Client: The target is a protein from Moritella viscosa, annotated as "Rtx toxins and related Ca2+-binding proteins", possibly just one domain of it.

Target sequence: MKLNKQKTALALLAVTTLWGCAPTEEEKKQKEEEEKNRPSISLQSVGTITEPVNGATSFPTTVSLSKTAAAKVTVQYAITPLTASGGSDFEVKTGLIEIPAGTLNADIDVTVYGDNVDENDEKFIISLSSPTNANMGNASQVITIMA

Starting minibinder: DDPLDTIIRFFYKNPNETIREELFEVALEEIKKIKKGSEKQKEKLKKVYKFFIENEKYLKKNPDYYKVLEEIEKVL

Structure prediction before any mutation:
Amino acid sequence: MKLNKQKTALALLAVTTLWGCAPTEEEKKQKEEEEKNRPSISLQSVGTITEPVNGATSFPTTVSLSKTAAAKVTVQYAITPLTASGGSDFEVKTGLIEIPAGTLNADIDVTVYGDNVDENDEKFIISLSSPTNANMGNASQVITIMA
Amino acid sequence: DDPLDTIIRFFYKNPNETIREELFEVALEEIKKIKKGSEKQKEKLKKVYKFFIENEKYLKKNPDYYKVLEEIEKVL
């Protein structure tokens, strides 16, 4: 004896207004393959910079790709105070680095000043952000100004 | 900018082990400079303390983590 209890045909309202912005599985796979094939962009390690006797000295700090890219790579950079005084010990600046397609490197000029008295452990940070056509590698380093 | 605020920012931006170790050494030195009784310095130190407590899982990997917490607690 089978009793059919489908007397209440309650149509479940399918809420079709799902407004998710999540990518599809195909889009995820395609993006993952592109990321695997992209170069990484990194700051080369500097560590320390010797303070000049007086005046200003500029040092190149190198931004490097792990391999060449088919398109121009760009990245924003910032040179930011930590314990060193911006304007007095080093130049605070930001900018954009462009690495042409087929090349590996570009330099950020870092300027330090030598008119201050001995200040041990003066430090600042150089950092990268917002890369295009590259994955972020080593994005930041602390630089020490040695008197 | 306050070096402690910069330290917190860079811990989130790029948690590379090498920069974290360097930032910890700077943080210890800067915490020692905080004078008791300053309301502005005390508010900054509470912010750093909260940051360290909330991120213990990641920060305790550094060998000086608990030493930094102890130094902060002495000033609070």
């Amino acid at each position: 004896m089978k009793l059919n209890k489908q007397k209440t045909a309650l149509a479940l309202l399918a809420v079709t207004t799902l407004w998710g912005c999540a990518p599809t599985e195909e889009e995820k796979k395609q993006k993952e393959e592109e990321e695997k094939n992209r170069p990484s962009i990194s700051l080369q390690s500097v560590g320390t910079i010797t303070e000049p006797v007086n005046g200003a000295t500029s040092f190149p700090t190198t931004v490097s790709l792990s391999k060449t890219a088919a398109a121009k790579v760009t990245v924003q950079y910032a040179i930011t105070p930590l314990t060193a005084s911006g304007g007095s010990d080093f130049e605070v600046k930001t900018g954009l680095i462009e690495i042409p397609a087929g090349t590996l490197n570009a330099d950020i000029d870092v300027t330090v000043y030598g008119d201050n008295v001995d200040e041990n452990d003066e430090k600042f940070i150089i950092s990268l952000s917002s890369p295009t056509n590259a994955n972020m590698g080593n994005a930041s380093q602390v630089i020490t100004i040695m008197a | 900018d306050d070096p402690l605020d910069t330290i917190i920012r860079f811990f989130y931006k790029n948690p590379n082990e090498t920069i974290r170790e360097e930032l910890f050494e700077v943080a210890l030195e800067e915490i020692k400079k905080i004078k008791k009784g300053s309301e502005k310095q005390k508010e900054k130190l509470k912010k750093v303390y909260k940051f360290f407590i909330e991120n213990e899982k990641y920060l305790k990997k550094n060998p000086d983590y608990y030493k930094v917490l102890e130094e902060i607690e002495k000033v609070l």

Consultant: Every structure and effect on binding discussed here is computed, and none is measured.

Client: The first trial edits the binder with Pro3Glu + Glu22Ile. What happens?

Consultant: The predicted effect is strongly negative. The binder's Pro3, in helix 1, rests against the target's Leu82 and Thr83, while its Glu22, in helix 2, grazes target Val142. The variant has no reliable placement on the target. Putting a charge beside a leucine may be costly, but either edit could be responsible. The starting design remains the baseline.

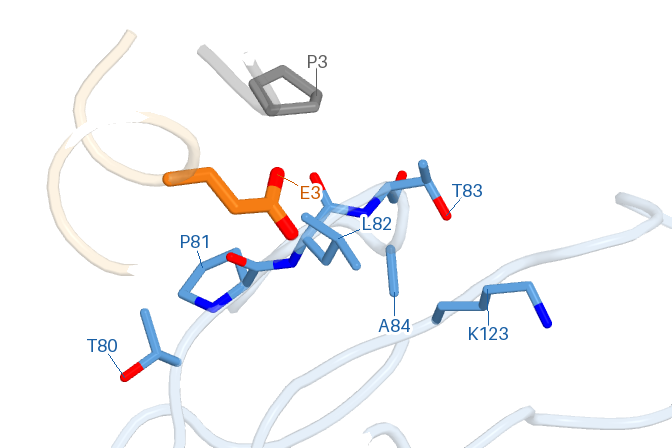
Pro3Glu overlaid on the baseline's pose near target Leu82 and Thr83, with the old side chain gray, the new one orange and target residues blue. The close-ups each come from a single predicted structure, whose polar contacts are dashed; some don't hold up in repeat predictions, and the text doesn't count them.

Client: What about Phe10Ile + Glu30Leu?

Consultant: The predicted effect is negative, and the pair is dropped. Binder Phe10, in helix 1, lies against the target's Ile125 and Ser127, and binder Glu30, in helix 2, just brushes target Thr83. After the edits, the binding position is uncertain. Isoleucine may fail to cover the surface the ring covers, though Glu30Leu could matter too.

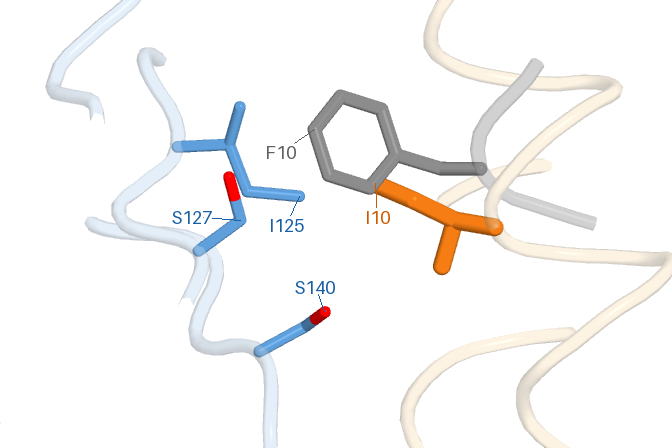
Phe10Ile with target Ile125, Ser127 and Ser140.

Client: And Glu30Asp alone?

Consultant: It has a large negative predicted effect, so Glu30 stays. Aspartate keeps the charge and is only one carbon shorter, yet the complex no longer forms convincingly. Side-chain reach or aspartate's weaker preference for helices may matter, since the faint contact with target Thr83 hardly explains so much.

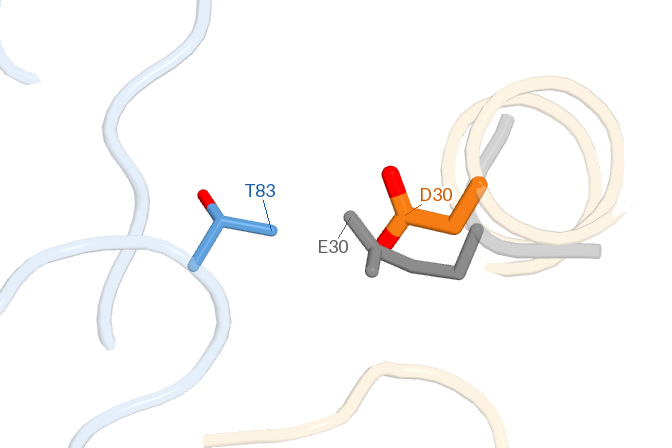
Glu30Asp overlaid on the baseline's pose beside target Thr83.

Client: How does Gln41Leu fare?

Consultant: The prediction is negative, and the baseline stands. Gln41 sits in binder helix 3 with no consistent contact with the target, but the leucine variant lacks a dependable pose. The contacts do not explain this.

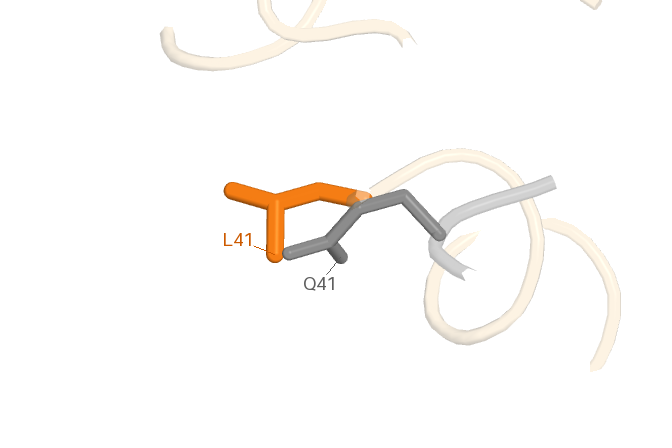
Gln41Leu overlaid on the baseline's pose, with no target residue near enough to draw.

Client: What comes of Ile19Phe + Leu69Ile?

Consultant: The predicted effect is positive, and both edits enter the baseline. In binder helix 2, Ile19 touches the target's Ser140 and Gln141. Phe19 keeps those contacts and also reaches Ile125 and Val142, although binder Phe10 loses its contact with target Ser127. Position 69, in helix 4, stays off the interface. A broad ring covering two more hydrophobic strand residues is the likelier source of the gain, but the edits are not tested apart.

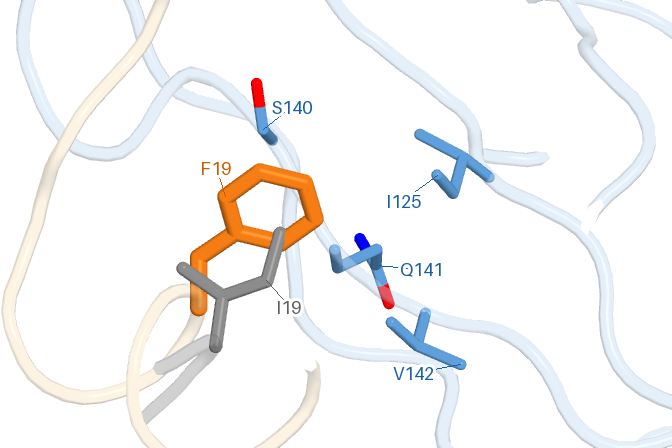
Ile19Phe with target Ile125, Ser140, Gln141 and Val142.

Client: Next is Asn16Asp + Glu30Asn.

Consultant: Here the predicted effect is sharply negative, and neither edit is kept. In this baseline, the binder's loop residue Asn16 lightly touches target Asn138, as Glu30 does target Thr83. The variant finds no clear docking position. Asparagine shortens position 30 just as aspartate does, which fits a need for reach there, but the new charge at 16 may also contribute.

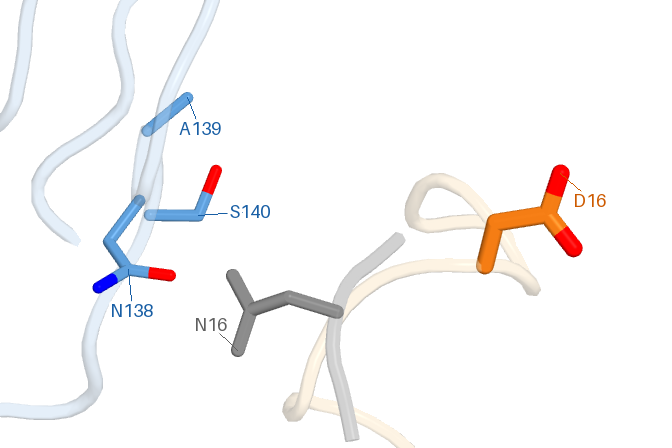
Asn16Asp overlaid on the baseline's pose near target Asn138, Ala139 and Ser140.

Client: What does Glu21Arg do?

Consultant: Its predicted effect is essentially neutral, and it is not adopted. Neither side chain at this spot in binder helix 2 engages the target steadily, which may be why reversing the charge is tolerated.

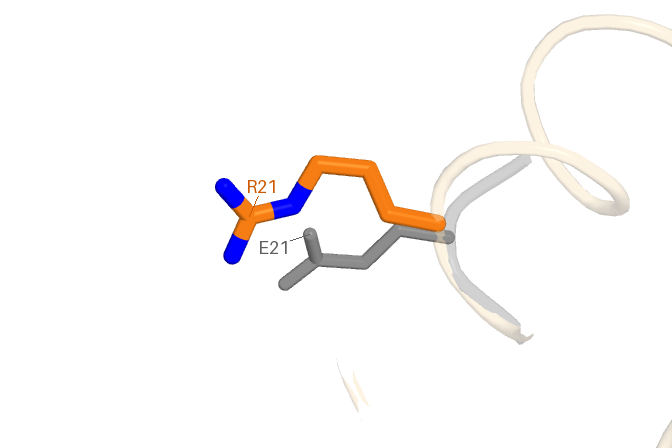
Glu21Arg, with no target residue close enough to show.

Client: How about Lys13Leu + Asn14Asp?

Consultant: The pair has a positive predicted effect and is carried forward. Binder Asn14, in the loop after helix 1, hydrogen-bonds to target Ser140. Asp14 keeps that bond and adds one to the serine's backbone. A carboxylate accepts hydrogen bonds through both oxygens, which plausibly suits a hydroxyl with a backbone NH nearby. Position 13, in helix 1, has no stable target contact before or after, though an indirect contribution remains possible.

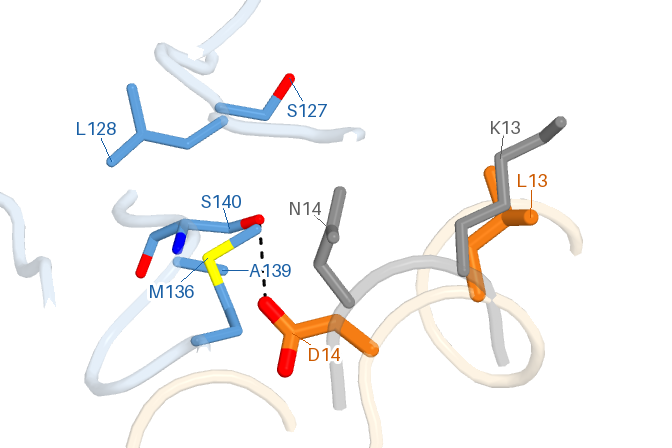
Asn14Asp and Lys13Leu near target Ser127, Ala139 and Ser140.

Client: And Ile7Arg + Val26Ile?

Consultant: The predicted effect is heavily negative, so the baseline holds. Binder Ile7, in helix 1, and Val26, in helix 2, both press against target Leu82, and Val26 also meets target Lys123. With the edits, no trustworthy pose emerges. A long charged residue and a larger hydrophobic one could each disturb the packing around Leu82.

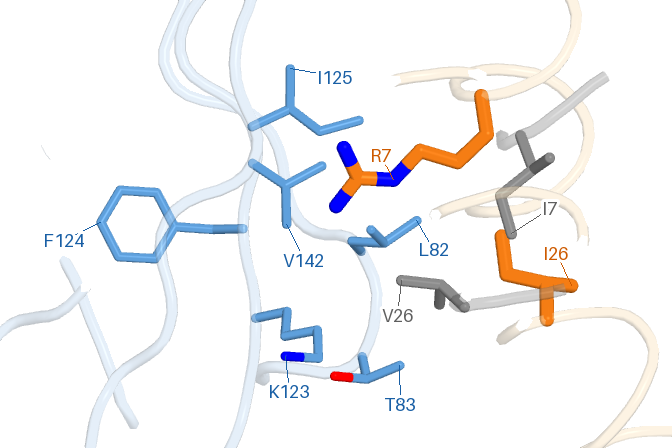
Val26Ile and Ile7Arg overlaid on the baseline's pose near target Leu82, Lys123 and Ile125.

Client: What if Val26Ile is the only edit?

Consultant: The predicted effect is again strongly negative, and Val26 stays. One extra carbon is enough to leave the binder without a settled position, suggesting that valine fits closely against target Leu82 and Lys123. It also means the previous trial says little about Ile7Arg itself.

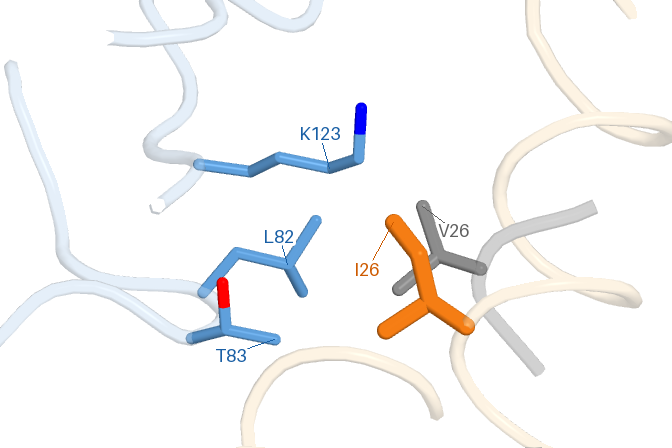
Val26Ile with target Leu82, Thr83 and Lys123.

Client: What is the result of Asp1Ser + Asn62Asp?

Consultant: A large negative effect is predicted, and both are discarded. These binder residues lie in loop regions with no regular target contact, yet the variant cannot be placed with confidence. The contacts offer no explanation.

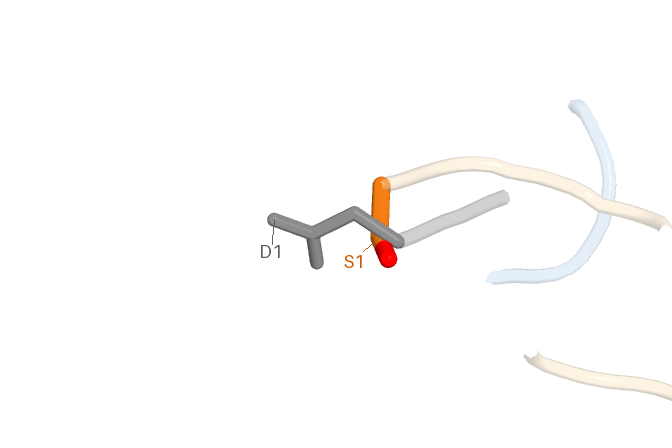
Asp1Ser, with no target residue within drawing range.

Client: How does Thr6Lys turn out?

Consultant: Strongly negative in the prediction, so it is set aside. Thr6, in binder helix 1, nestles against target Leu82, and with lysine the docking becomes unreliable. A compact, branched side chain probably suits that hydrophobic neighbor better than a long, charged one.

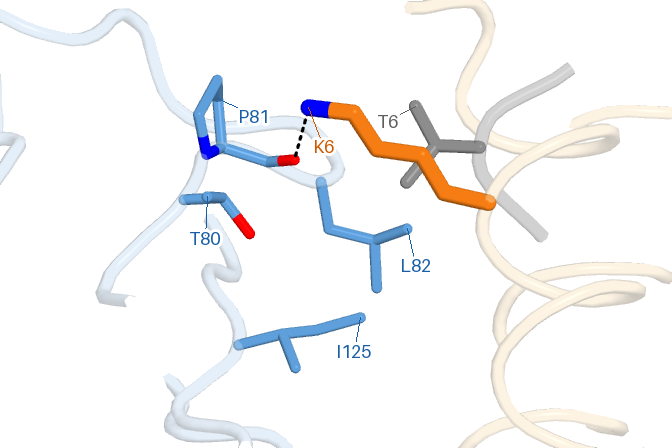
Thr6Lys with target Thr80, Pro81, Leu82 and Ile125.

Client: What about Phe19Gly?

Consultant: The predicted effect is large and negative, and Phe19 is retained. Glycine removes the ring that spans the target's Ile125, Ser140, Gln141 and Val142, and no credible pose remains. It may also loosen binder helix 2. Together with the isoleucine and phenylalanine results, this suggests that the position benefits from hydrophobic bulk.

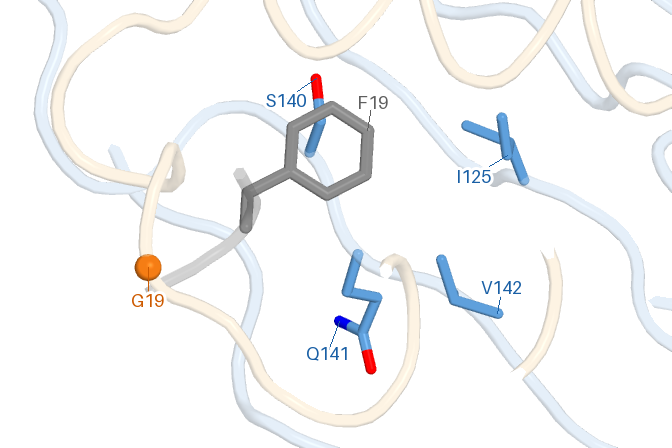
Phe19Gly overlaid on the baseline's pose near target Ile125, Ser140, Gln141 and Val142.

Client: And Leu28Ile + Lys44Arg?

Consultant: Their predicted effect is severely negative, leaving the baseline as it is. Position 28 in binder helix 2 and position 44 in helix 3 have no lasting target contact in either form. Both edits are chemically conservative, and the contacts do not account for the loss.

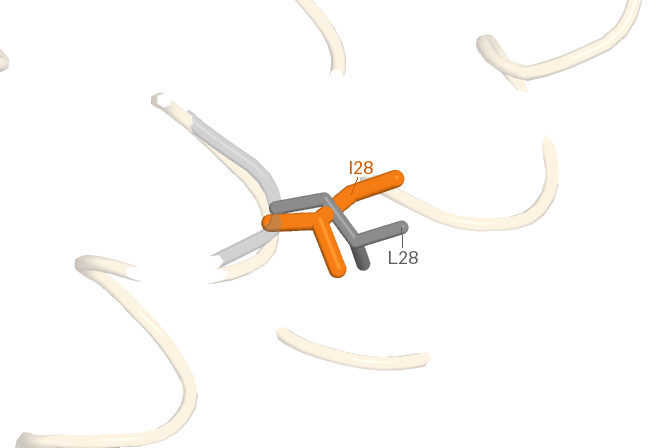
Leu28Ile, with no target residue near enough to appear.

Client: What happens with Tyr58Ile?

Consultant: The predicted effect is positive, and Ile58 joins the baseline. Neither residue at this position in binder helix 3 holds a contact with the target. Elsewhere, however, binder Asp14 now packs against target Ser140 as well as hydrogen-bonding to it. A small adjustment within the binder might seat that loop better, but this is only an inference.

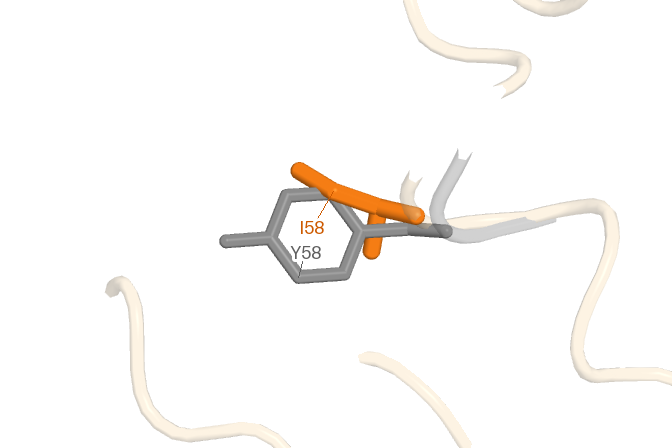
Tyr58Ile, with no target residue close enough to draw.

Client: How does Val26Asn + Pro63Glu do?

Consultant: The effect is predicted to be strongly negative, and the pair is rejected. Binder Val26 packs against target Leu82 and Lys123, whereas Pro63 sits in a binder loop off the interface. The variant has no well-defined pose. Asparagine is polar and isoleucine is larger, so both results fit a site that prefers a small hydrophobic residue, though losing the proline may play a part here.

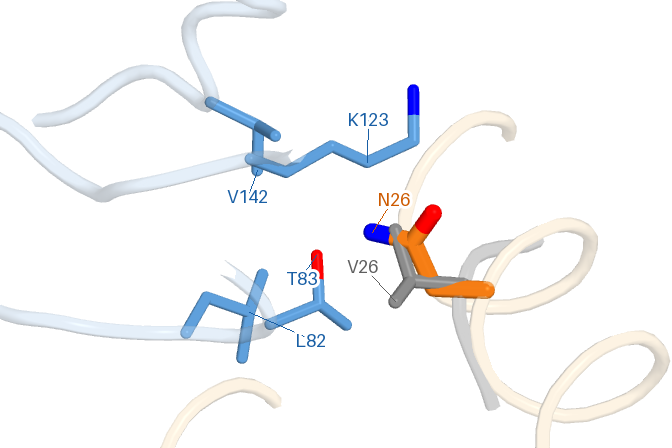
Val26Asn overlaid on the baseline's pose near target Leu82, Thr83, Lys123 and Val142.

Client: What about Gly37Ser?

Consultant: The predicted effect is negligible, and the baseline keeps Gly37. This binder loop position makes no sustained target contact with either residue, and it apparently has room for a small side chain.

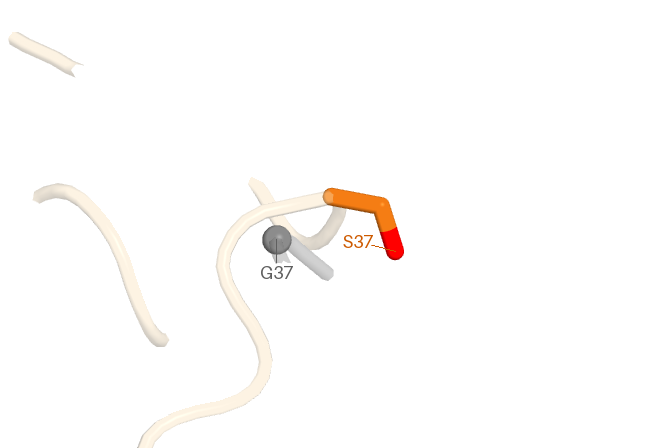
Gly37Ser, with no target residue near enough to show.

Client: Which design is best overall?

Consultant: The one carrying Lys13Leu + Asn14Asp + Ile19Phe + Tyr58Ile + Leu69Ile. The predicted effect relative to the start is strongly positive, and its interface is modelled with confidence.

Its sequence is: DDPLDTIIRFFYLDPNETFREELFEVALEEIKKIKKGSEKQKEKLKKVYKFFIENEKILKKNPDYYKVIEEIEKVL

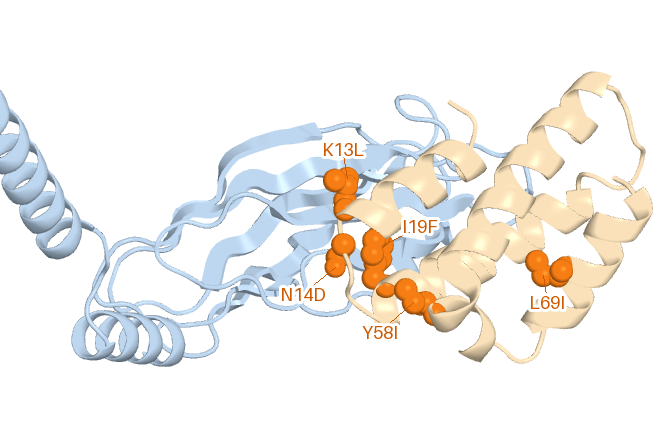
The whole final complex, with the target pale blue, the binder pale orange and side chains that differ from the start as orange spheres.

Client: So what does this target want from a binder?

Consultant: The predictions favor compact, largely nonpolar side chains around the target's Leu82, supplied by binder Pro3, Thr6, Ile7 and Val26. Pro3 also meets target Thr83, and Val26 meets target Lys123. On the neighboring strands they favor aromatic rings, with binder Phe10 against target Thr80 and Ile125, and Phe19 across target Ile125, Ser140, Gln141 and Val142.

Polar residues complete the modelled interface. Binder Asp14 hydrogen-bonds to the side chain and backbone of target Ser140, and binder Asn16 to target Asn138. Binder Glu22 packs against target Val142 and bonds to its backbone, while binder Glu30 rests on target Thr83. Several of these preferences rest only on contacts or paired edits.

The clearest things the predictions disfavor are lysine at binder position 6, stripping the side chain from 19, enlarging Val26 to isoleucine and shortening Glu30 to aspartate. Edits away from the interface also shift predicted binding in both directions, so a lack of target contact does not make a position free to change.